# Minibinder against the bacterial copper chaperone PCu(A)C

Target, copper chaperone PCu(A)C: MRWYCAMLLSAGVTSLWAQGTVTLHGFWARPAGKAIPSAAYGVIHNRGTRADTLLEAASPQARRVELHETVRDTAGRMRMQKLERLVVPAGDSVVLRPGGLHLMLYELQQALRPGDTLQLRLRFAQAGWQQVQCPVGPPPRLRRQPPEMPHEHRH

Starting binder, the first template: ELIAEQYAEKESGNIYKVYLRVKKENSPKGIEPSFTISKESSVDEVKKLYSKAVSKLKSKINSPALERYLADFQIFALEILDLLKEQ

Computed backbone of the complex, before any changes:
């Protein structure tokens, strides 16, 4: 009885870690015409106790998705370059934003119009595949947002 | 064989000059059209400036690889505009 109970608890904890350690928030995508490149942005949060690494991105609506970064060089010039991977430190967040980190979407199979939704999948070394729905439209910070937790659930 | 990069230099607090540089790997010279984006620029104005720069590149460079770099240039220009409008 002691060994079976311990094995069940370990399996439950392992399953929770595999599914919930990385969370994706505030994702959105630029409007773009068919075959015109688009970009996606948002926040990646790692709730785990170990660093995780974004290794791959994909969408059924684009032929290819690449991770890119806009950086400042030593002369203060802004440049865009491809990244092969992105580390998300334990207990920390990484922000994808215009002028910084972003996901390039190449060769869209259909236009992305305001009000559409982009299906985005991100593969992490530890957390595996994570999926998010990205509203297509303007940046979400055009207005203030209320807190995430509703009052009525608290009494 | 193409070497391509996009970069931007701040001209003032509300203005960037954007460069779209392309050259062949073994050539000492390339083509580097540029244009200015300000906080007051519209998306349509940026797309028009981009289109003019693309026309200049295509008039000098006959390579299928150019199309991929043109995609990156367009997104880069729009990100510079977004950055300026957030200020």
């Amino acid at each position: 009885m002691r060994w079976y109970c311990a094995m069940l608890l370990s399996a439950g904890v392992t399953s929770l870690w595999a599914q919930g350690t990385v969370t994706l928030h505030g994702f959105w995508a630029r409007p773009a015409g068919k075959a015109i490149p688009s970009a996606a942005y948002g926040v990646i949060h790692n709730r785990g106790t170990r660093a995780d690494t974004l290794l791959e991105a994909a969408s059924p609506q684009a032929r290819r998705v690449e991770l890119h970064e806009t950086v400042r060089d030593t002369a203060g010039r802004m440049r865009m370059q491809k990244l092969e991977r992105l580390v998300v430190p334990a207990g920390d967040s990484v922000v994808l934003r215009p002028g910084g980190l972003h996901l390039m979407l190449y060769e869209l199979q259909q236009a992305l119009r305001p009000g559409d939704t982009l299906q985005l999948r991100l593969r992490f070394a530890q957390a595996g595949w994570q999926q998010v729905q990205c509203p297509v439209g303007p940046p979400p910070r055009l207005r203030r947002q209320p807190p995430e937790m509703p009052h009525e659930h608290r009494h | 064989e193409l070497i391509a990069e996009q970069y931007a230099e701040k001209e003032s607090g509300n203005i960037y000059k954007v460069y779209l540089r392309v050259k062949k790997e073994n050539s000492p010279k390339g083509i580097e059209p540029s244009f200015t984006i300000s906080k007051e620029s519209s998306v349509d104005e940026v797309k028009k400036l981009y289109s003019k720069a693309v026309s200049k590149l295509k008039s000098k460079i006959n390579s299928p690889a150019l199309e991929r770099y043109l995609a990156d240039f367009q997104i880069f220009a729009l990100e510079i505009l977004d950055l300026l409008k957030e200020q």

Every structure and every outcome on this page is a prediction model's view of the interface, not a laboratory measurement.

## E86Y

This mutation replaced a glutamate near the end of the binder's second helix with tyrosine. In the template, E86 had no steady contact with the target.

Predicted binding was unchanged, so the template stayed as it was. In the model, Y86 lay against the target's P139, while the binder's A71 lost its contact with Y106 and I75 lost its contact with S38. The new aromatic contact may simply have been offset by those small losses further along the same helix.

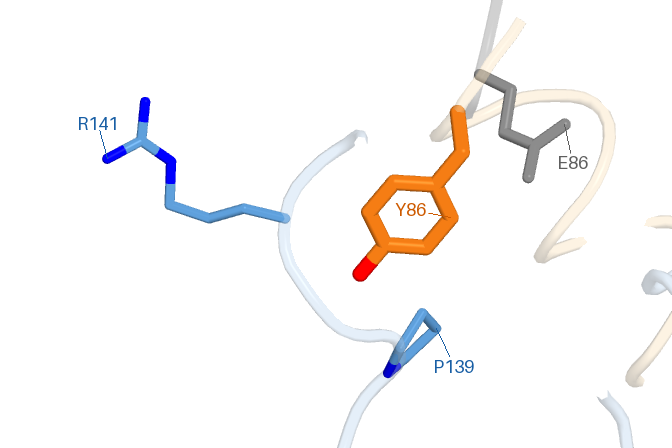
Close-up of E86Y near target residues P139 and R141, with the old side chain gray, the new one orange and the target's residues blue. Dashes in these pictures mark polar contacts in a single prediction; the text counts only contacts that most of the models share.

## A71G

A71 sits on the second helix, on the face turned toward the target. Its small methyl side chain rested against P37 and Y106 of the target. The mutation to glycine removed that side chain altogether.

The mutant was predicted to bind more tightly, and A71G was carried forward in the new template. What remained at position 71 was only a marginal contact with P37, so the gain did not come from added contacts there. A likely reason is size: with no side chain between the helix and two bulky target residues, the neighboring residues may fit more comfortably.

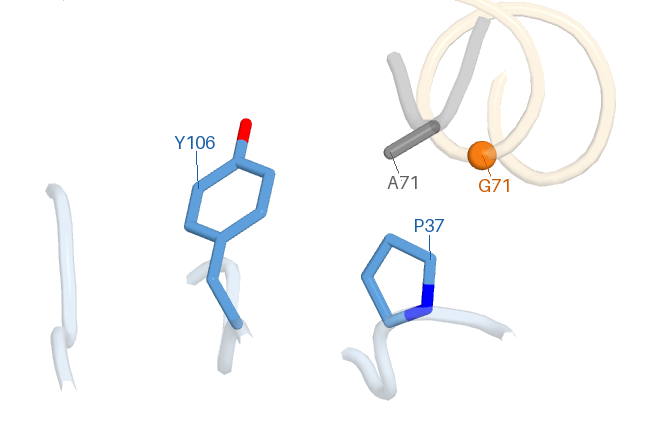
Close-up of A71G beside target residues P37 and Y106.

## Q6Y

Q6 lies on the binder's first strand, which runs alongside the target strand containing M78, R79 and M80. The glutamine made only slight contact with those three residues. The mutation put a large aromatic side chain in its place.

The predicted effect was positive, and Q6Y joined A71G in the template. Y6 now lay firmly against M80, and its backbone formed a hydrogen bond with the backbone of the same residue. Elsewhere, the binder's Y19 gained a hydrogen bond to R77, while E5 lost its salt bridge with R79 and F76 its contact with M78. The broad, largely nonpolar ring of tyrosine probably suits the methionine better than glutamine's polar chain does.

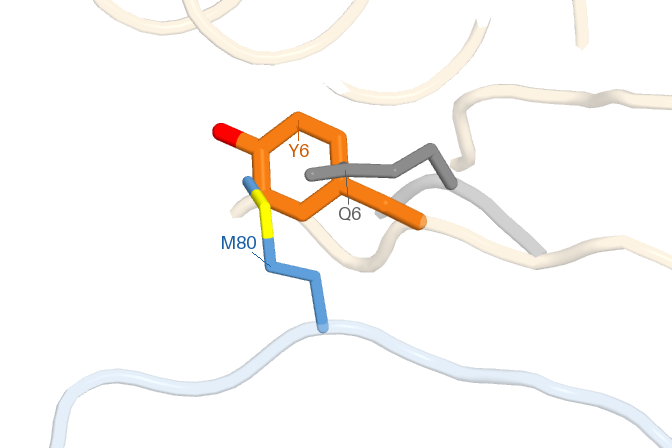
Close-up of Q6Y beside target residue M80.

## K47R

K47 is on the binder's first helix, away from the main contact surface, and had no steady contact with the target. The mutation to arginine kept the positive charge but brought a longer side chain with more ways to form hydrogen bonds.

This mutant was predicted to bind more weakly, and the template kept its lysine. R47 did reach the target, forming a hydrogen bond to the backbone of P31, and the E5 salt bridge with R79 returned. Against that, Y6 lost its backbone hydrogen bond with M80, Y19 its hydrogen bond to R77, and R68 its contact with Y106. The new bond at the edge may not have made up for those losses, though the contacts alone cannot settle it.

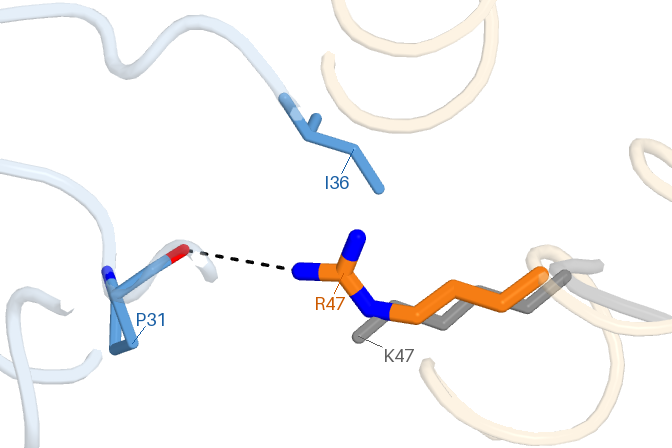
Close-up of K47R near target residues P31 and I36.

## Y7F and Q74Y

Two mutations came together here. Y7, on the first strand, lay against the target's R77 and R79. Q74, on the second helix, lay against I36. Y7F removed only a hydroxyl group, while Q74Y exchanged a polar chain for an aromatic ring.

Predicted binding was unchanged, and neither mutation was carried forward. Both new residues touched the same target residues as their predecessors. F76 regained M78 and E79 gained a hydrogen bond to T70, but the backbone bond between Y6 and M80 and the bond from Y19 to R77 disappeared. Since F7 kept both arginine contacts, the tyrosine's hydroxyl does not seem essential to them.

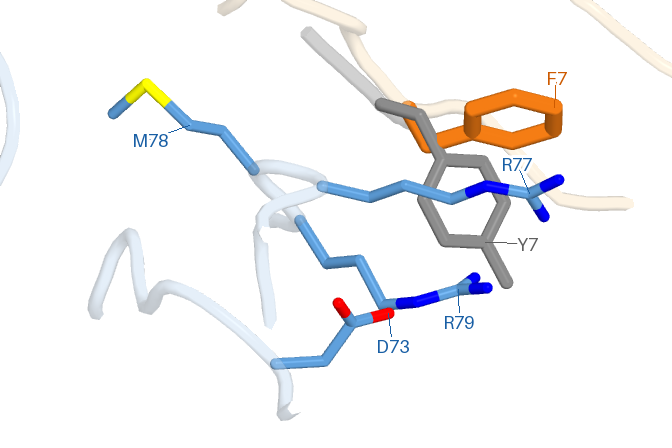
Close-up of Y7F near target residues D73, R77, M78 and R79.

## Y7I, E79H and I80M

This mutant changed three positions. Y7 again lay against R77 and R79. On the second helix, E79 formed hydrogen bonds to Y41, H102 and the backbone of G99, and also touched P98. I80, next to it, rested on M78.

The mutant came out level with the template in predicted binding, which therefore stood. I7 still touched both arginines, and M80 of the binder still touched the target's M78. H79 kept its hydrogen bond to Y41 but lost those to H102 and G99. E5 regained its salt bridge with R79, whereas L83 lost its contact with M78. One plausible reading is that gains and losses balanced; with three mutations at once, the share of each is unknown.

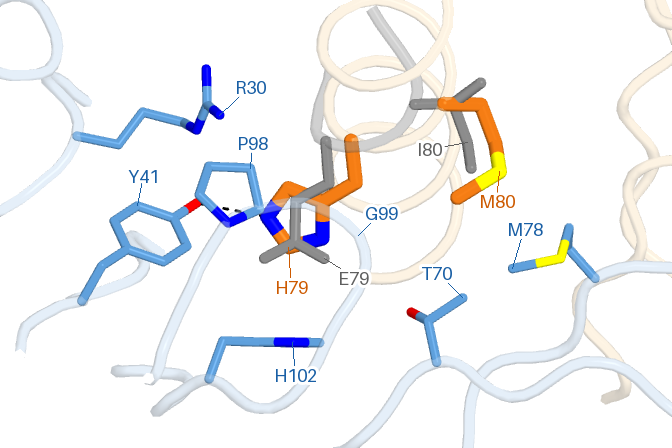
Close-up of E79H and I80M near target residues R30, Y41, T70, M78, P98, G99 and H102.

## E9D, R68K and Q74Y

Three mutations were combined, one of them already seen in another pairing. E9, on the first strand, lay against R77 without a salt bridge. R68, on the second helix, had a salt bridge with E66 and a hydrogen bond to Y106, but also sat close to the target's R64, which carries the same charge. Q74 touched I36.

The mutant was predicted to improve binding, and all three mutations entered the template. D9 formed a salt bridge with R77. K68 kept its partners E66 and Y106 and no longer crowded R64, and Y74 still touched I36. Better-matched charges are a reasonable explanation, but the trial does not separate the three contributions.

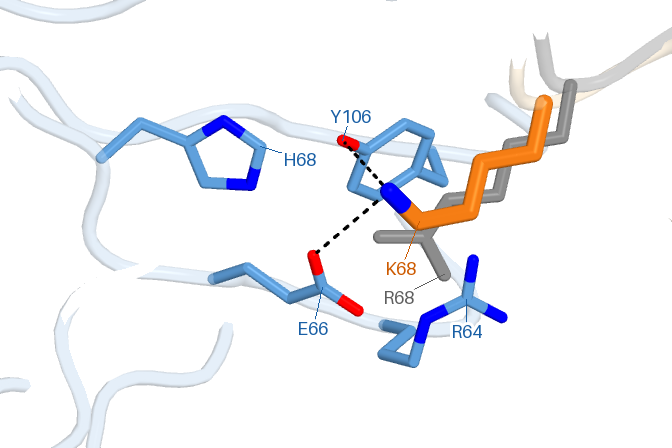
Close-up of R68K near target residues R64, E66, H68 and Y106.

## N26I

N26 sits in a loop of the binder and had no steady contact with the target. The mutation swapped a polar side chain for a greasy, branched one.

Predicted binding was reduced, and the asparagine was retained. I26 did not touch the target either, and no other contact changed, so the interface offers no explanation. The cause may lie within the binder itself, since a hydrophobic side chain is often a poor replacement for a polar one in a loop.

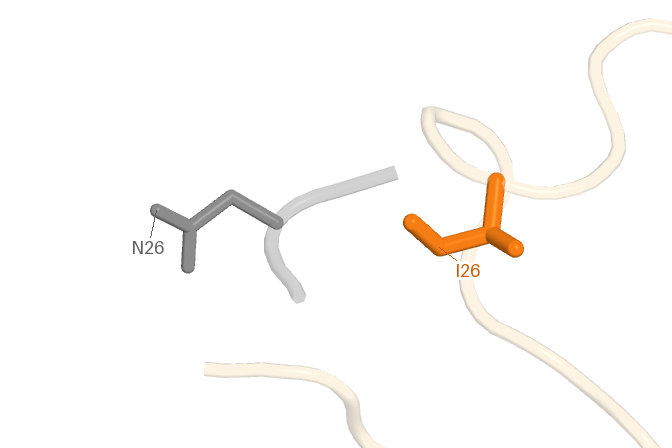
Close-up of N26I, with the old binder laid onto the new pose; no target residue is close enough to be drawn.

## E79T

This mutation tested position 79 alone. In the template, E79 formed hydrogen bonds to Y41, T70, H102 and the backbone of G99, and lay against P98. Threonine is shorter and carries no charge.

The predicted effect was negative, and the glutamate stayed. T79 kept only its contact with P98. Nearby, K68 lost its salt bridge with E66 and its hydrogen bond to Y106, and D72 lost its contact with M80. Threonine's short, neutral side chain probably cannot replace the network that glutamate holds together.

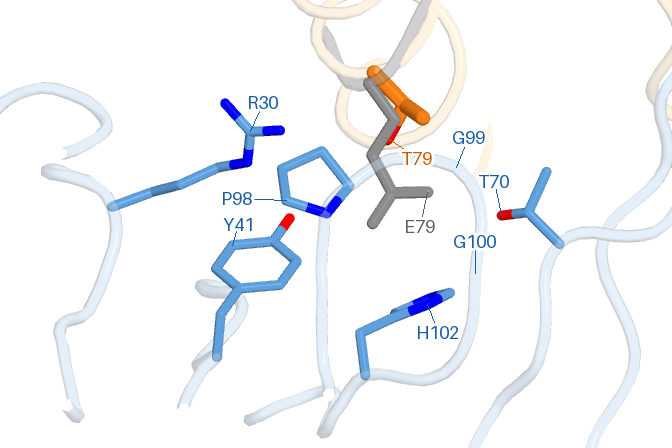
Close-up of E79T near target residues R30, Y41, T70, P98, G99, G100 and H102.

## E79W, L83F and E86K

All three mutations lay along the second helix. E79 had the hydrogen-bond network just described, L83 rested on M78 and G99, and E86 made only a faint contact with R143. The mutant placed a large aromatic ring at 79, a larger one than leucine at 83, and a positive charge at 86.

This mutant was predicted to bind much more weakly, so the template was unaltered. The model did not settle on a trustworthy arrangement, and its new contacts cannot be read. Bulk at 79 and 83 and a lysine facing an arginine-rich part of the target are both possible causes, but the trial cannot tell them apart.

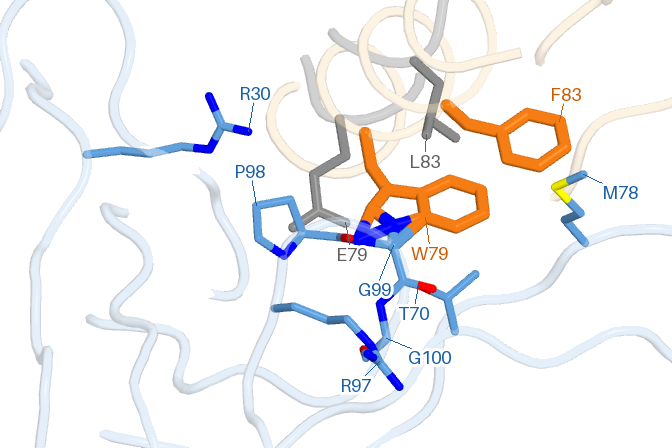
Close-up of E79W and L83F near target residues R30, T70, M78, R97, P98, G99 and G100.

## Y7W, E79Q and E86W

Here Y7, which touched R77 and R79, became tryptophan. E79, with its hydrogen bonds to Y41, T70, H102 and the backbone of G99, became glutamine, which is similar in size but uncharged. E86, which barely reached R143, also became tryptophan.

Predicted binding was strongly reduced, and none of the three was kept. Yet W7 touched the same arginines, Q79 still bonded to Y41 and H102, and W86 gained contact with L142, R144 and Q145. Q79 lost its bonds to T70 and G99, and K68 lost both E66 and Y106. The missing negative charge at 79 may have contributed, but the contacts do not account for so large a drop.

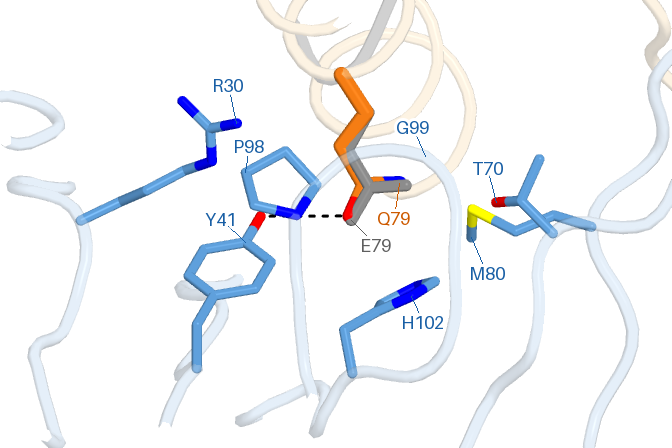
Close-up of E79Q near target residues R30, Y41, T70, M80, P98, G99 and H102.

## Y19H

Y19 is on the binder's second strand. It had bonded to R77 in some earlier models, but in this template it had no steady contact with the target. The mutation introduced a smaller, more polar ring.

The mutant was predicted to impair binding, and Y19 was kept. H19 made no steady contact either, while K68, on the second helix, lost its salt bridge with E66 and its hydrogen bond to Y106. The direct contacts at position 19 therefore explain nothing; an indirect effect through the binder is possible.

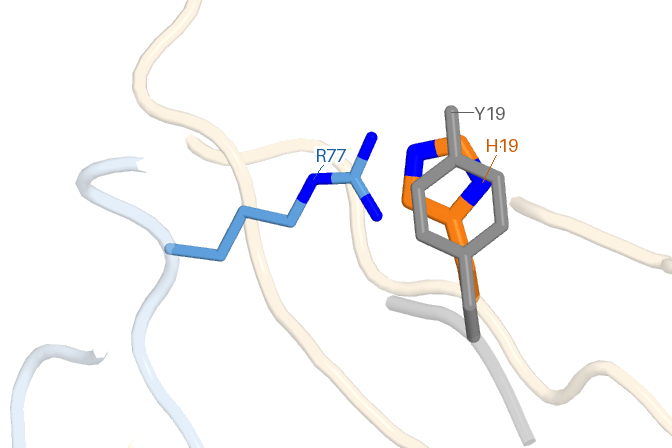
Close-up of Y19H near target residue R77.

## A8S and Y74W

A8, on the first strand, held a backbone-to-backbone hydrogen bond with M78. Y74, on the second helix, lay against I36. The mutations added a hydroxyl group at 8 and a larger aromatic ring at 74.

Together they reduced predicted binding, and the template remained in place. The backbone bond to M78 survived, W74 still touched I36, and I75 even gained contact with S38. The listed contacts thus give no reason for the loss. Tryptophan's extra bulk is one candidate, but A8S was never tried alone.

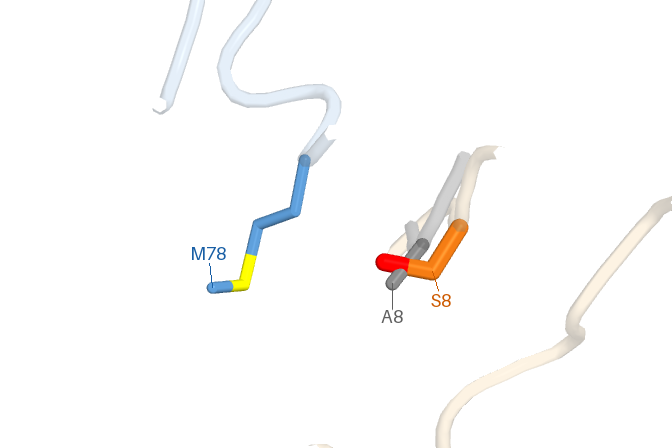
Close-up of A8S near target residue M78.

## L78V and I80Q

Both positions are on the second helix. L78 lay against the target's R30, and I80 against M78. Valine is a slightly smaller hydrophobic residue than leucine, while glutamine turns a greasy position polar.

The pair was predicted to bind more tightly, and both mutations were carried forward. V78 kept its contact with R30, and Q80 only grazed M78. The binder also shifted on the target: the backbone of Y6 now bonded to M78, and its side chain touched M78 and R79 as well as M80. A8 lost its backbone bond with M78, D9 its salt bridge with R77, and K68 its salt bridge with E66. The wider contact of Y6 may have outweighed these losses, but the shift makes any single cause uncertain.

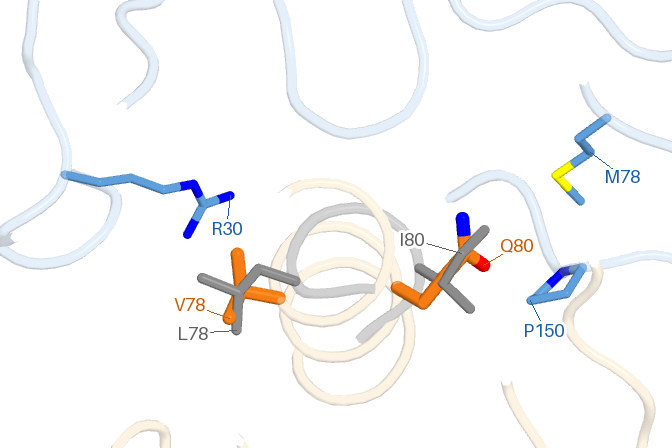
Close-up of L78V and I80Q near target residues R30, M78 and P150.

## Y6W

Y6 now lay against M78, R79 and M80, with a backbone hydrogen bond to M78. The mutation replaced its ring with the larger one of tryptophan.

Predicted binding was reduced, and the tyrosine stayed. W6 kept every contact of the old residue, and I75 gained one with M80, while the binder's R21 came close to R77, which has the same charge. That repulsion, or the extra bulk of tryptophan, may explain the drop.

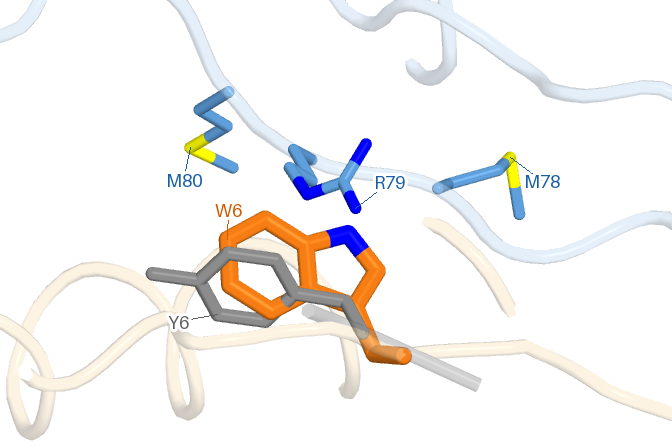
Close-up of Y6W near target residues M78, R79 and M80.

## The final design

The best design overall was the template formed by L78V and I80Q, which also carries Q6Y, E9D, R68K, A71G and Q74Y. It is predicted to bind far more tightly than the starting binder.

Final binder: ELIAEYYADKESGNIYKVYLRVKKENSPKGIEPSFTISKESSVDEVKKLYSKAVSKLKSKINSPALEKYLGDFYIFAVEQLDLLKEQ

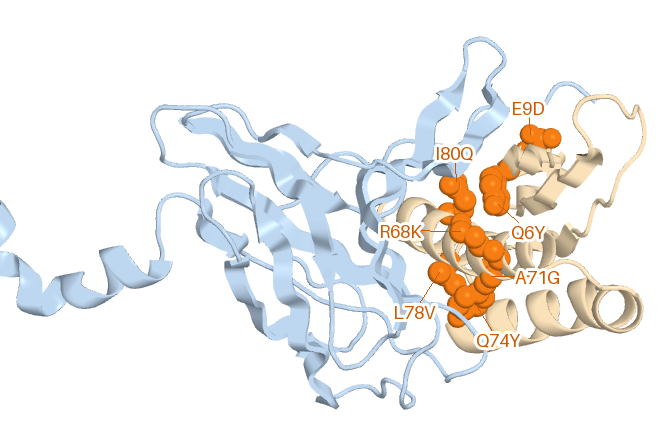
The whole final complex, with the target pale blue, the binder pale orange and the side chains that differ from the start shown as orange spheres.

## What this target wants from a binder

The predictions favor a binder that lays a strand along the target's M78 to M80 and a helix across P37, Y41, P98 and Y106.

On the strand, position 6 favors tyrosine: glutamine was weaker and tryptophan, despite equal contacts, was too. Position 7 tolerated phenylalanine and isoleucine in combined mutants, so contact with the arginines seems to matter more than a hydroxyl there. The target's R77, R79 and R30 invite acidic partners such as E5, D9 and D82, although the E5 and D9 salt bridges came and went between models.

On the helix, the clearest advice is to keep glutamate at 79, facing Y41, P98 and G99. Threonine alone weakened predicted binding, and glutamine and tryptophan appeared only in much weaker mutants. Histidine was tolerated in one combination. Glycine at 71 is favored over alanine. Tyrosine at 74, lysine at 68, valine at 78 and glutamine at 80 all arrived in successful groups, so their separate worth is unproven.

The predictions advise against judging a mutation by its new contacts alone: K47R gained a hydrogen bond and still lost ground. They also caution against altering residues away from the interface without good reason, as N26I and Y19H showed. Finally, large aromatic rings need care, since every mutant containing a new tryptophan was predicted to bind more weakly, though only Y6W tested one alone.